# An antibody Fv against a bacterial DUF2188 domain

A lysine, set in a short loop between a proline and a pair of glycines, marked the centre of this site on a bacterial DUF2188 domain-containing protein. All structures and binding changes described here were computational predictions, not observations.

Target sequence: MGKTSYHVIPTPKGGWAVKKEDVSRASRHFETQADAIDWAREEVKKGGGEFVVHKEDGTIRRRDSYAGSPSARDGARP

Starting Fv, numbered sequentially along each chain: VH: EVQLQQSGTVLARPGASVKMSCEASGYTFTRSAIHWLKKRPGQGLEWIGTIYLKDLGTSYNQRFKGKAKLTAVTSTSTAYMELSSLTNEDSAVYYCTRTAPPDSENWGLDYWGQGTTLTVSS VL: DIQMTQTTSSLSASLGDRVTISCRASQDILNLLTWYQQKPDGTVKLLIYYASNLQSGVPSRFSGSGSGTDYSLTISNLEQEDVANYFCQQSLSRYLTFGGGTKLEIK

Predicted structure:
Amino acid sequence: MGKTSYHVIPTPKGGWAVKKEDVSRASRHFETQADAIDWAREEVKKGGGEFVVHKEDGTIRRRDSYAGSPSARDGARP
Amino acid sequence: EVQLQQSGTVLARPGASVKMSCEASGYTFTRSAIHWLKKRPGQGLEWIGTIYLKDLGTSYNQRFKGKAKLTAVTSTSTAYMELSSLTNEDSAVYYCTRTAPPDSENWGLDYWGQGTTLTVSS
Amino acid sequence: DIQMTQTTSSLSASLGDRVTISCRASQDILNLLTWYQQKPDGTVKLLIYYASNLQSGVPSRFSGSGSGTDYSLTISNLEQEDVANYFCQQSLSRYLTFGGGTKLEIK
């Protein structure tokens, strides 16, 4: 298990959501794409994986990948 | 008891305009979005556009920009669609429908109006 | 633009049968797939959301499955009330798109 993919998606309700793959619900809802991206980035920095940002038409805008941080477990910052 | 009540059948001539309504009840109107859809015989549903009732922002299918105009009056919980420069191709059933509330995991269109039939003929 | 395709436009079956209706997306839609029932009188009900989640008040003989680009609606133990048009819809894009529908008849 170990790999985690998050998707930053426009919602039909308005605003943006971060959806974790293979989960039956959206993880978080945000008013702006920027806030959704910031949240997704921090999640993948902690646990490793990638986040994918979608445009309003469903196409991919960008994809970022990170290795997980061991210090996220104990709260330390380098 | 969520309901979306649409206005009645319209008969129109080519070149005219029509404004149809979608009156919502049984829920908080401004917490949702209203979507407008077109259905012609032998064809699937087409998305026309969406009005987000929190701020009255709109998003349109490119094919309907300039054809459709979406508005709403929050004090009466009513959404409107105006179709302009009518042609035979505008003859269809038009639906209004809403997304589920924001606190739901359901991203679908959970309640639909009964449809408004528009017939454009010379 | 995400295209949704239902290749079977009509389907005839007997009471008690198990039927499956397919829907294909032109790209991965991340299980953001909804199934609808439209009765002959024109009323539309949401049956299944997020590919497999049963909407409240919908009988358990309806089920949804699939992922990626390929999705299915299954109706077990077919009843007369199930005569309807069934269509799918994607929500990955704000530019909503729908399958063309599959009409179910009872013979």

That lysine, target Lys13, hydrogen-bonded to the backbone of CDR-H3. Alongside, CDR-L3 spanned target Pro10 and Pro12 and a second target loop around Glu56.

## CDR-L3 between the target loops

The first trial combined heavy-chain His35 to Met and Asn106 to Glu with light-chain Arg94 to His, which greatly worsened predicted binding. The original residues had contacted target Pro12, Lys13 and Glu56, respectively. The variant could not be placed reliably, and no single replacement could be blamed.

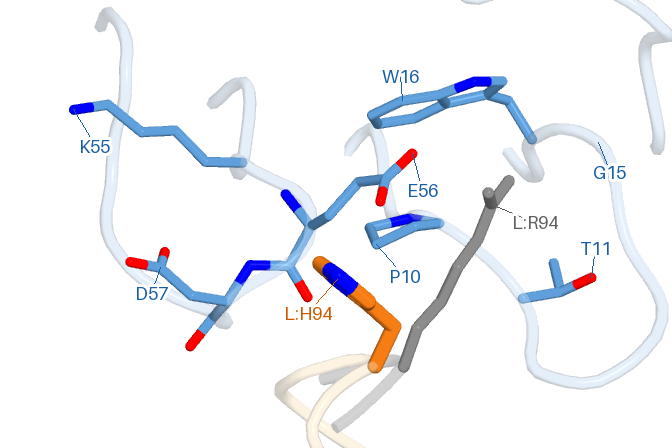
Light-chain Arg94 (gray) to His (orange), overlaid on the earlier pose, with target Pro10, Gly15 and Glu56 (blue). Here and below, any dashes link polar atoms that lie close in one sampled model; the text counts only contacts that most of the models share.

Once light-chain Arg94 to Asn was introduced alone, the Fv became a weaker binder in the model. Arginine had formed a salt bridge with target Glu56 and hydrogen bonds to the backbone of target Thr11 and Gly15. The shorter asparagine kept only the Pro10 packing and a backbone-to-backbone bond with Glu56.

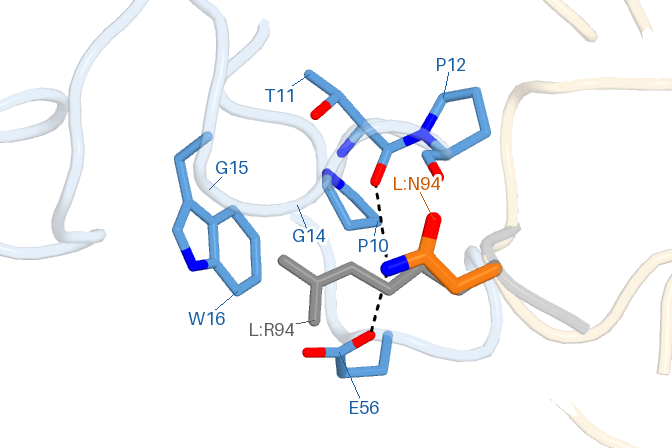
Light-chain Arg94 to Asn, with target Pro10, Gly15 and Glu56.

Following light-chain Arg94 to Tyr, the complex showed poorer predicted binding. Tyrosine kept the packing and backbone bond at target Glu56 but lost the salt bridge and let go of Pro10, Thr11 and Gly15. This position apparently needed polar links to both target loops.

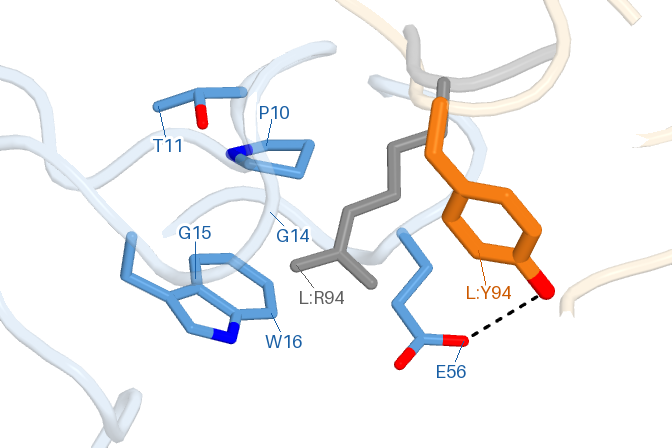
Light-chain Arg94 to Tyr, with target Pro10, Gly15 and Glu56.

## Around target Pro12 and Lys19

The predicted outcome of heavy-chain Ala33 to Val and Glu105 to Pro, with light-chain Leu32 to His and Tyr50 to His, was a greatly destabilized complex. Light-chain Tyr50 had hydrogen-bonded to target Lys19 and the Val23 backbone, and heavy-chain Glu105 had rested against target Arg25. Without a trustworthy structure, the cause stayed open.

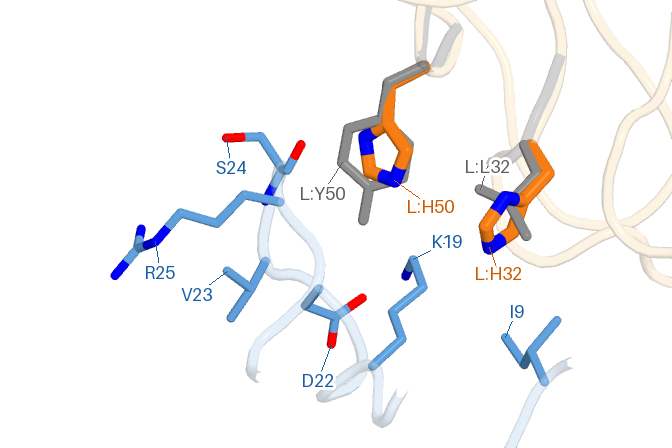
Light-chain Tyr50 to His and Leu32 to His, overlaid on the earlier pose, with target Ile9 and Lys19.

Benchmarked against the running best, still the starting Fv, light-chain Leu32 to Gln, Arg94 to Asn and Leu96 to Ile ranked far lower for predicted binding. The leucines had only grazed target Ile9 and Pro12, and the new contacts were uncertain. Asparagine alone had cost less, so the leucine replacements probably added harm.

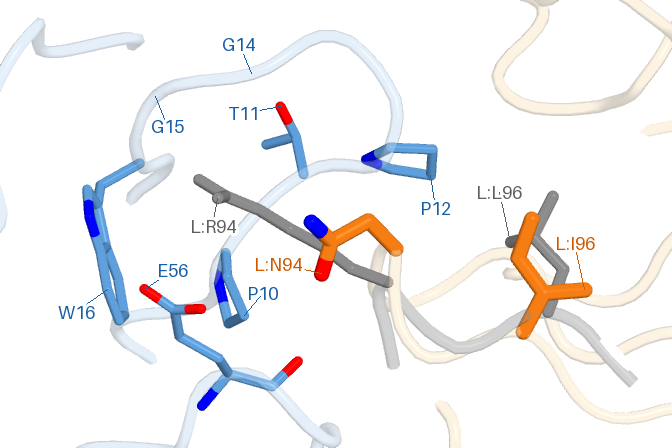
Light-chain Arg94 to Asn and Leu96 to Ile, with target Pro12 and Glu56.

When heavy-chain Thr99 to Gln, Ala100 to Tyr and Asn106 to Asp joined light-chain Arg94 to Met, the computed verdict was severe impairment. No dependable arrangement emerged. All three heavy-chain positions had bordered target Lys13, so crowding there was one possible cause.

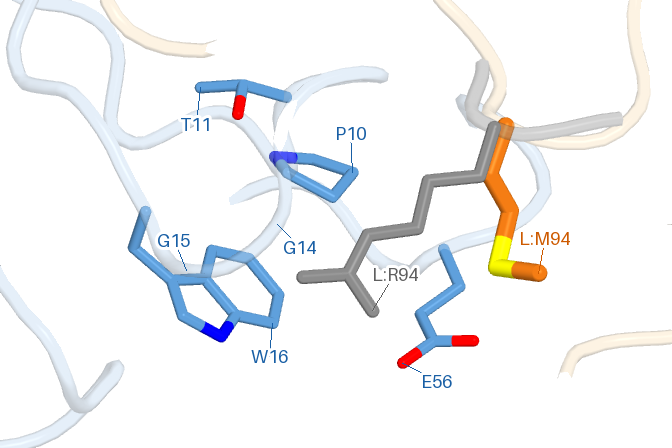
Light-chain Arg94 to Met, overlaid on the earlier pose, with target Pro10 and Glu56.

## CDR-H3 along target Lys13 and Arg25

Next came heavy-chain Glu105 to Trp, which improved predicted binding and gave a new running best. Glutamate had simply leaned on target Arg25, whereas tryptophan covered Lys19, Val23 and Ser27 and hydrogen-bonded to the Arg25 backbone. That broader contact presumably outweighed the loss of some backbone bonds to target Lys13 and Lys19.

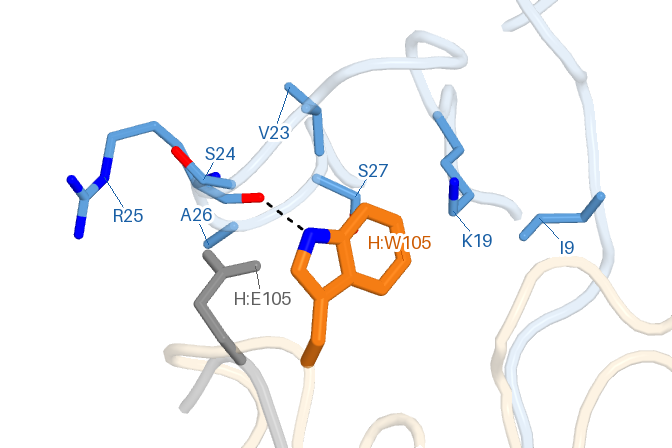
Heavy-chain Glu105 to Trp, with target Lys19, Val23, Arg25 and Ser27.

Once heavy-chain Ala100 to Gly, Ser104 to Asp, Trp105 to Asp and Trp107 to Leu were introduced, the Fv was predicted to bind more tightly, and all four were carried forward. Heavy-chain Leu107 lay against target Pro12 and Lys13, giving up Ile9, Thr11 and Ala17, while heavy-chain Asp105 touched only target Arg25. The backbones of heavy-chain Asp104 and Pro101 now bonded to target Lys13. A resettled, more acidic loop may have suited this basic patch, though no replacement was isolated.

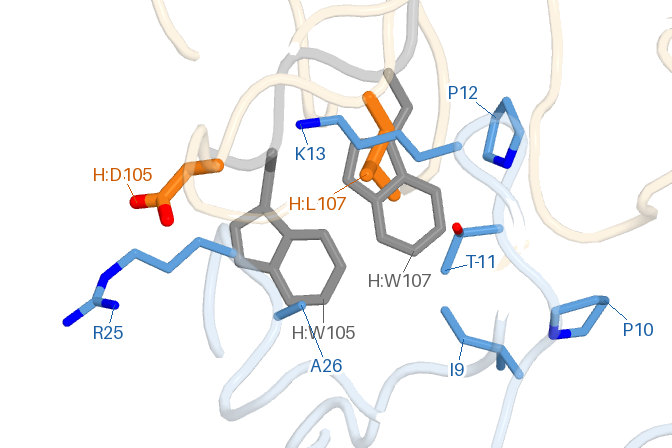
Heavy-chain Trp107 to Leu and Trp105 to Asp, with target Pro12, Lys13 and Arg25.

## The light chain and the target's acidic loop

Following light-chain Leu32 to Ile, Asn53 to Gly and Ser93 to Arg, modelled binding declined. Serine had bonded to the backbone of target Glu56 and touched Asp57, whereas arginine turned to target His54 and Gly58, which light-chain Leu92 no longer reached. The other replaced positions lost target Ile9 and Ser24.

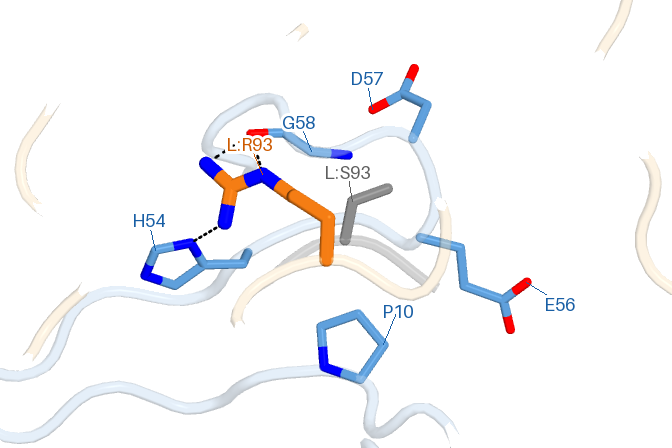
Light-chain Ser93 to Arg, with target His54, Glu56 and Gly58.

Heavy-chain Asp104 to Tyr, with light-chain Ser91 to Asn, Ser93 to Gly and Tyr95 to Arg, strongly destabilized the modelled complex. In that order, the positions lost a backbone bond to target Lys13, close packing with Pro12, a hydrogen bond to Glu56 and packing against Glu56. The damage appeared to be shared.

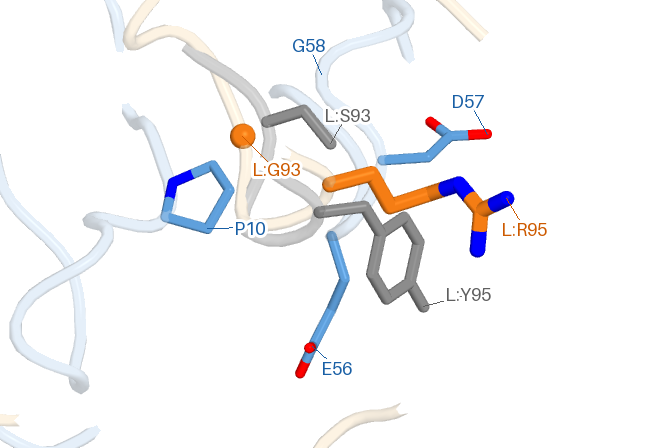
Light-chain Ser93 to Gly and Tyr95 to Arg, with target Glu56 and Asp57.

Against the running best, light-chain Leu30 to Thr, Asn53 to His and Ser93 to Lys ranked far lower for computed binding. The old residues had engaged target His7, Lys19, Ser24, Glu56 and Asp57, but the new complex was too uncertain to show which contacts survived.

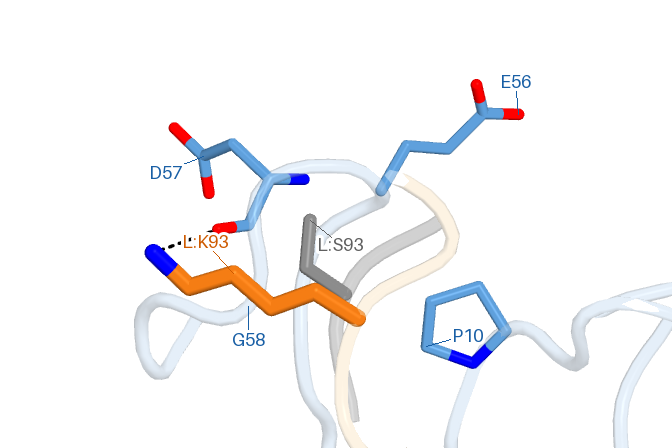
Light-chain Ser93 to Lys, with target Glu56, Asp57 and Gly58.

With heavy-chain Lys54 to Arg and light-chain Ser91 to Arg, Leu92 to Tyr and Tyr95 to Lys, the verdict was much weaker predicted binding. The Fv docked differently, and heavy-chain position 54 lost its salt bridge to target Glu31. Light-chain Arg91, perhaps too large for serine's place beside target Pro12, paired with target Glu50 but approached the like-charged Arg62.

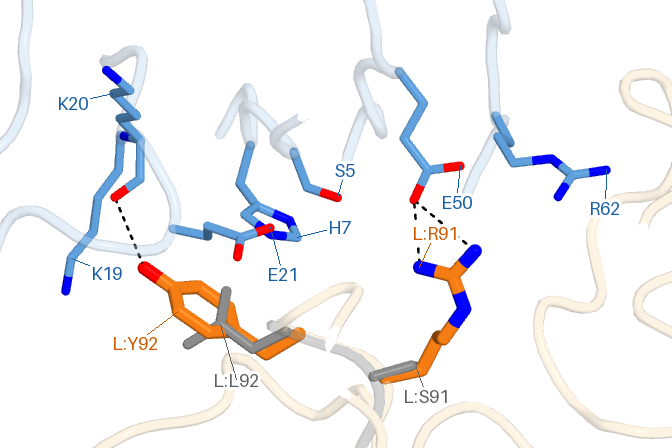
Light-chain Leu92 to Tyr and Ser91 to Arg, with the earlier binder overlaid on the variant's pose, beside target His7, Glu50 and Arg62.

## Both flanks of the lysine loop

The next trial brought together heavy-chain Tyr52 to Glu and light-chain Leu92 to Gln and Arg94 to Tyr, which sharply worsened predicted binding. Heavy-chain Tyr52 had covered target Lys13 and Gly14, and light-chain Leu92 had nestled against target Ile9, His54 and Gly58. No convincing complex was obtained, but making both side chains more polar probably compounded the cost already seen for light-chain Tyr94.

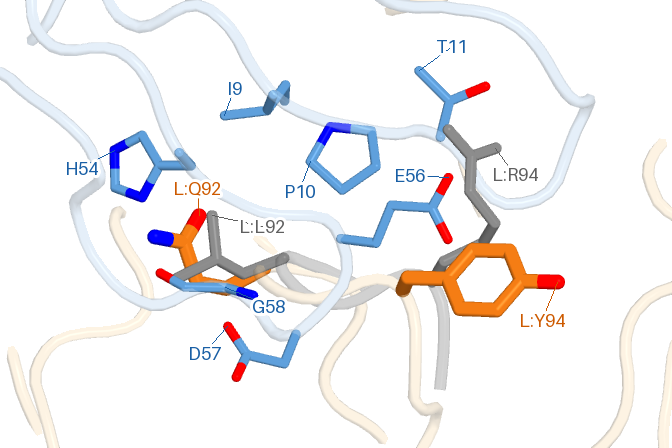
Light-chain Arg94 to Tyr and Leu92 to Gln, overlaid on the earlier pose, with target Ile9, His54 and Glu56.

Once heavy-chain Ala33 to Phe was introduced in CDR-H1, the Fv became a far weaker binder in the model. Alanine had just brushed target Pro12. Phenylalanine reached target Lys13, but heavy-chain Tyr52 lost target Lys13 and Gly14, and heavy-chain His35 lost its bond to the target Pro12 backbone. The ring seemingly displaced useful neighbours.

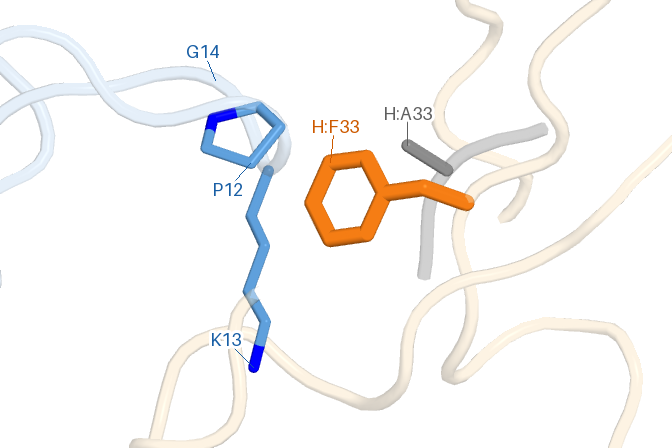
Heavy-chain Ala33 to Phe, with target Pro12, Lys13 and Gly14.

Following light-chain Asn31 to Lys, Asn53 to Lys and Ser91 to Thr, the complex showed improved predicted binding, and all three entered the running best. Light-chain Lys53 bonded to the side chain of target Ser24 where asparagine had held its backbone. Light-chain Thr91 stayed against target Pro12, and light-chain Lys31 made no lasting contact. CDR-H3 gained hydrogen bonds to target Ser24 and Arg25, while the heavy chain loosened around target Pro12. The firmer hold near Ser24 may explain the gain, though no single replacement could be credited.

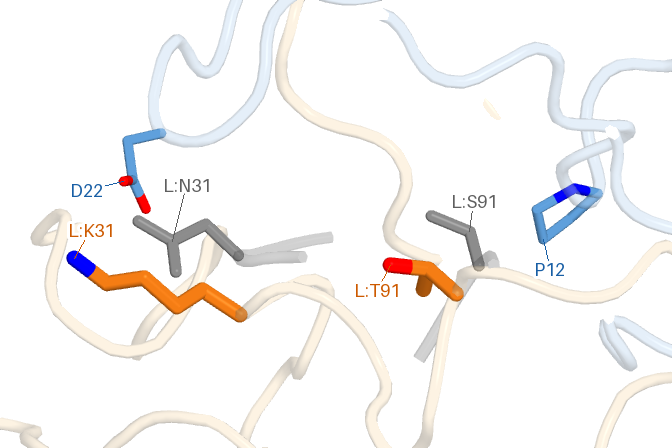
Light-chain Ser91 to Thr and Asn31 to Lys, with target Pro12 and Asp22.

The computed outcome of heavy-chain Leu107 to Val was a less stable complex. Leucine had by then been lying across target Thr11 and Lys13, and valine, apparently too short to span both, kept only Lys13. Heavy-chain Asp105 also lost its packing with target Ser24, and contacts gained elsewhere with target Pro12 and Val23 did not compensate.

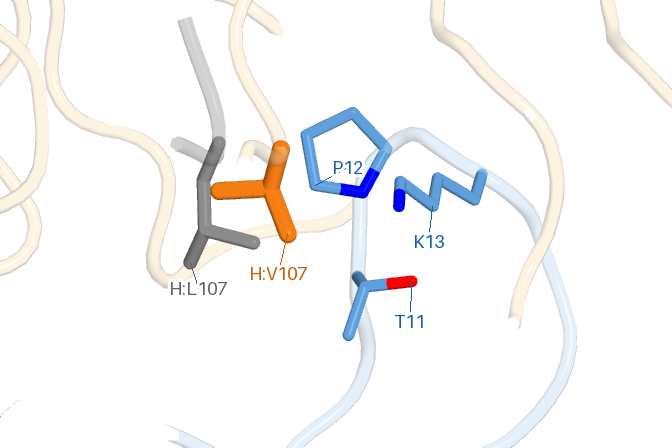
Heavy-chain Leu107 to Val, with target Thr11, Pro12 and Lys13.

Benchmarked against the running best, light-chain Arg94 to His on its own ranked about equally for predicted binding and was not kept. Histidine exchanged the salt bridge with target Glu56 for a hydrogen bond, retained the bond to the target Gly15 backbone and added packing against target Trp16. Unlike asparagine or tyrosine, its side chain still made polar links to both loops, which probably explained the tolerance.

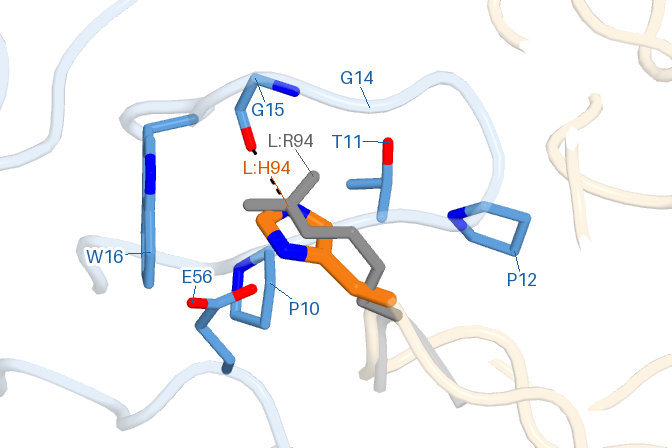
Light-chain Arg94 to His, with target Pro10, Gly15, Trp16 and Glu56.

When heavy-chain Leu53 to Pro and Asp104 to Ser were introduced with light-chain Thr91 to Asn, the computed verdict was a large impairment. Serine kept the backbone bond to target Lys13, but asparagine scarcely reached target Pro12. The Fv shifted, and the salt bridge from heavy-chain Lys54 to target Glu31 broke. The proline made no steady contact itself but may have distorted CDR-H2 beside that lysine.

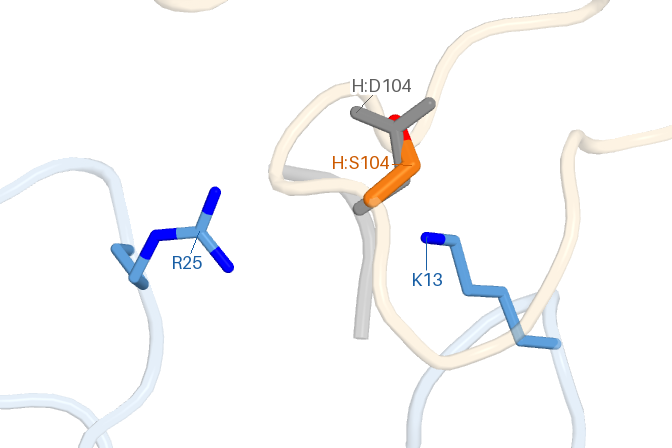
Heavy-chain Asp104 to Ser, with target Lys13 and Arg25.

## The whole interface

The best design overall carried heavy-chain Gly100, Asp104, Asp105 and Leu107 with light-chain Lys31, Lys53 and Thr91. Its predicted binding was far better than that of the starting Fv, and its interface was modelled with confidence.

Final Fv: VH: EVQLQQSGTVLARPGASVKMSCEASGYTFTRSAIHWLKKRPGQGLEWIGTIYLKDLGTSYNQRFKGKAKLTAVTSTSTAYMELSSLTNEDSAVYYCTRTGPPDDDNLGLDYWGQGTTLTVSS VL: DIQMTQTTSSLSASLGDRVTISCRASQDILKLLTWYQQKPDGTVKLLIYYASKLQSGVPSRFSGSGSGTDYSLTISNLEQEDVANYFCQQTLSRYLTFGGGTKLEIK

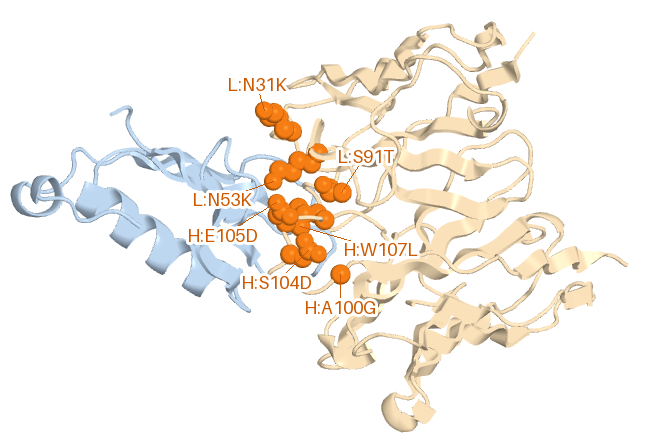
The final complex, with the target in pale blue, the Fv in pale orange and side chains that differ from the start as orange spheres.

The predictions favoured a binder that held the target's Lys13 loop from both sides. On the heavy chain, that meant CDR-H3 backbone bonds to the lysine, flanked by an aromatic Tyr52 and a small residue at position 33, with Lys54 paired to target Glu31. Leucine served better than valine at heavy-chain position 107, while the nearby aspartates were supported only as part of a group.

On the light chain, the predictions favoured arginine or histidine at position 94, bridging target Gly15 and Glu56. Around it, the better designs kept serine or threonine at 91 against target Pro12, a hydrophobic Leu92, a small hydrogen-bonding Ser93 and an aromatic Tyr95. The clearest things to avoid were bulk at heavy-chain position 33 and a light-chain residue 94 unable to bond to both loops. Adding basic residues at light-chain positions 91, 93 or 95 also fared poorly despite the acidic target loop nearby, although these were only ever tried alongside other replacements.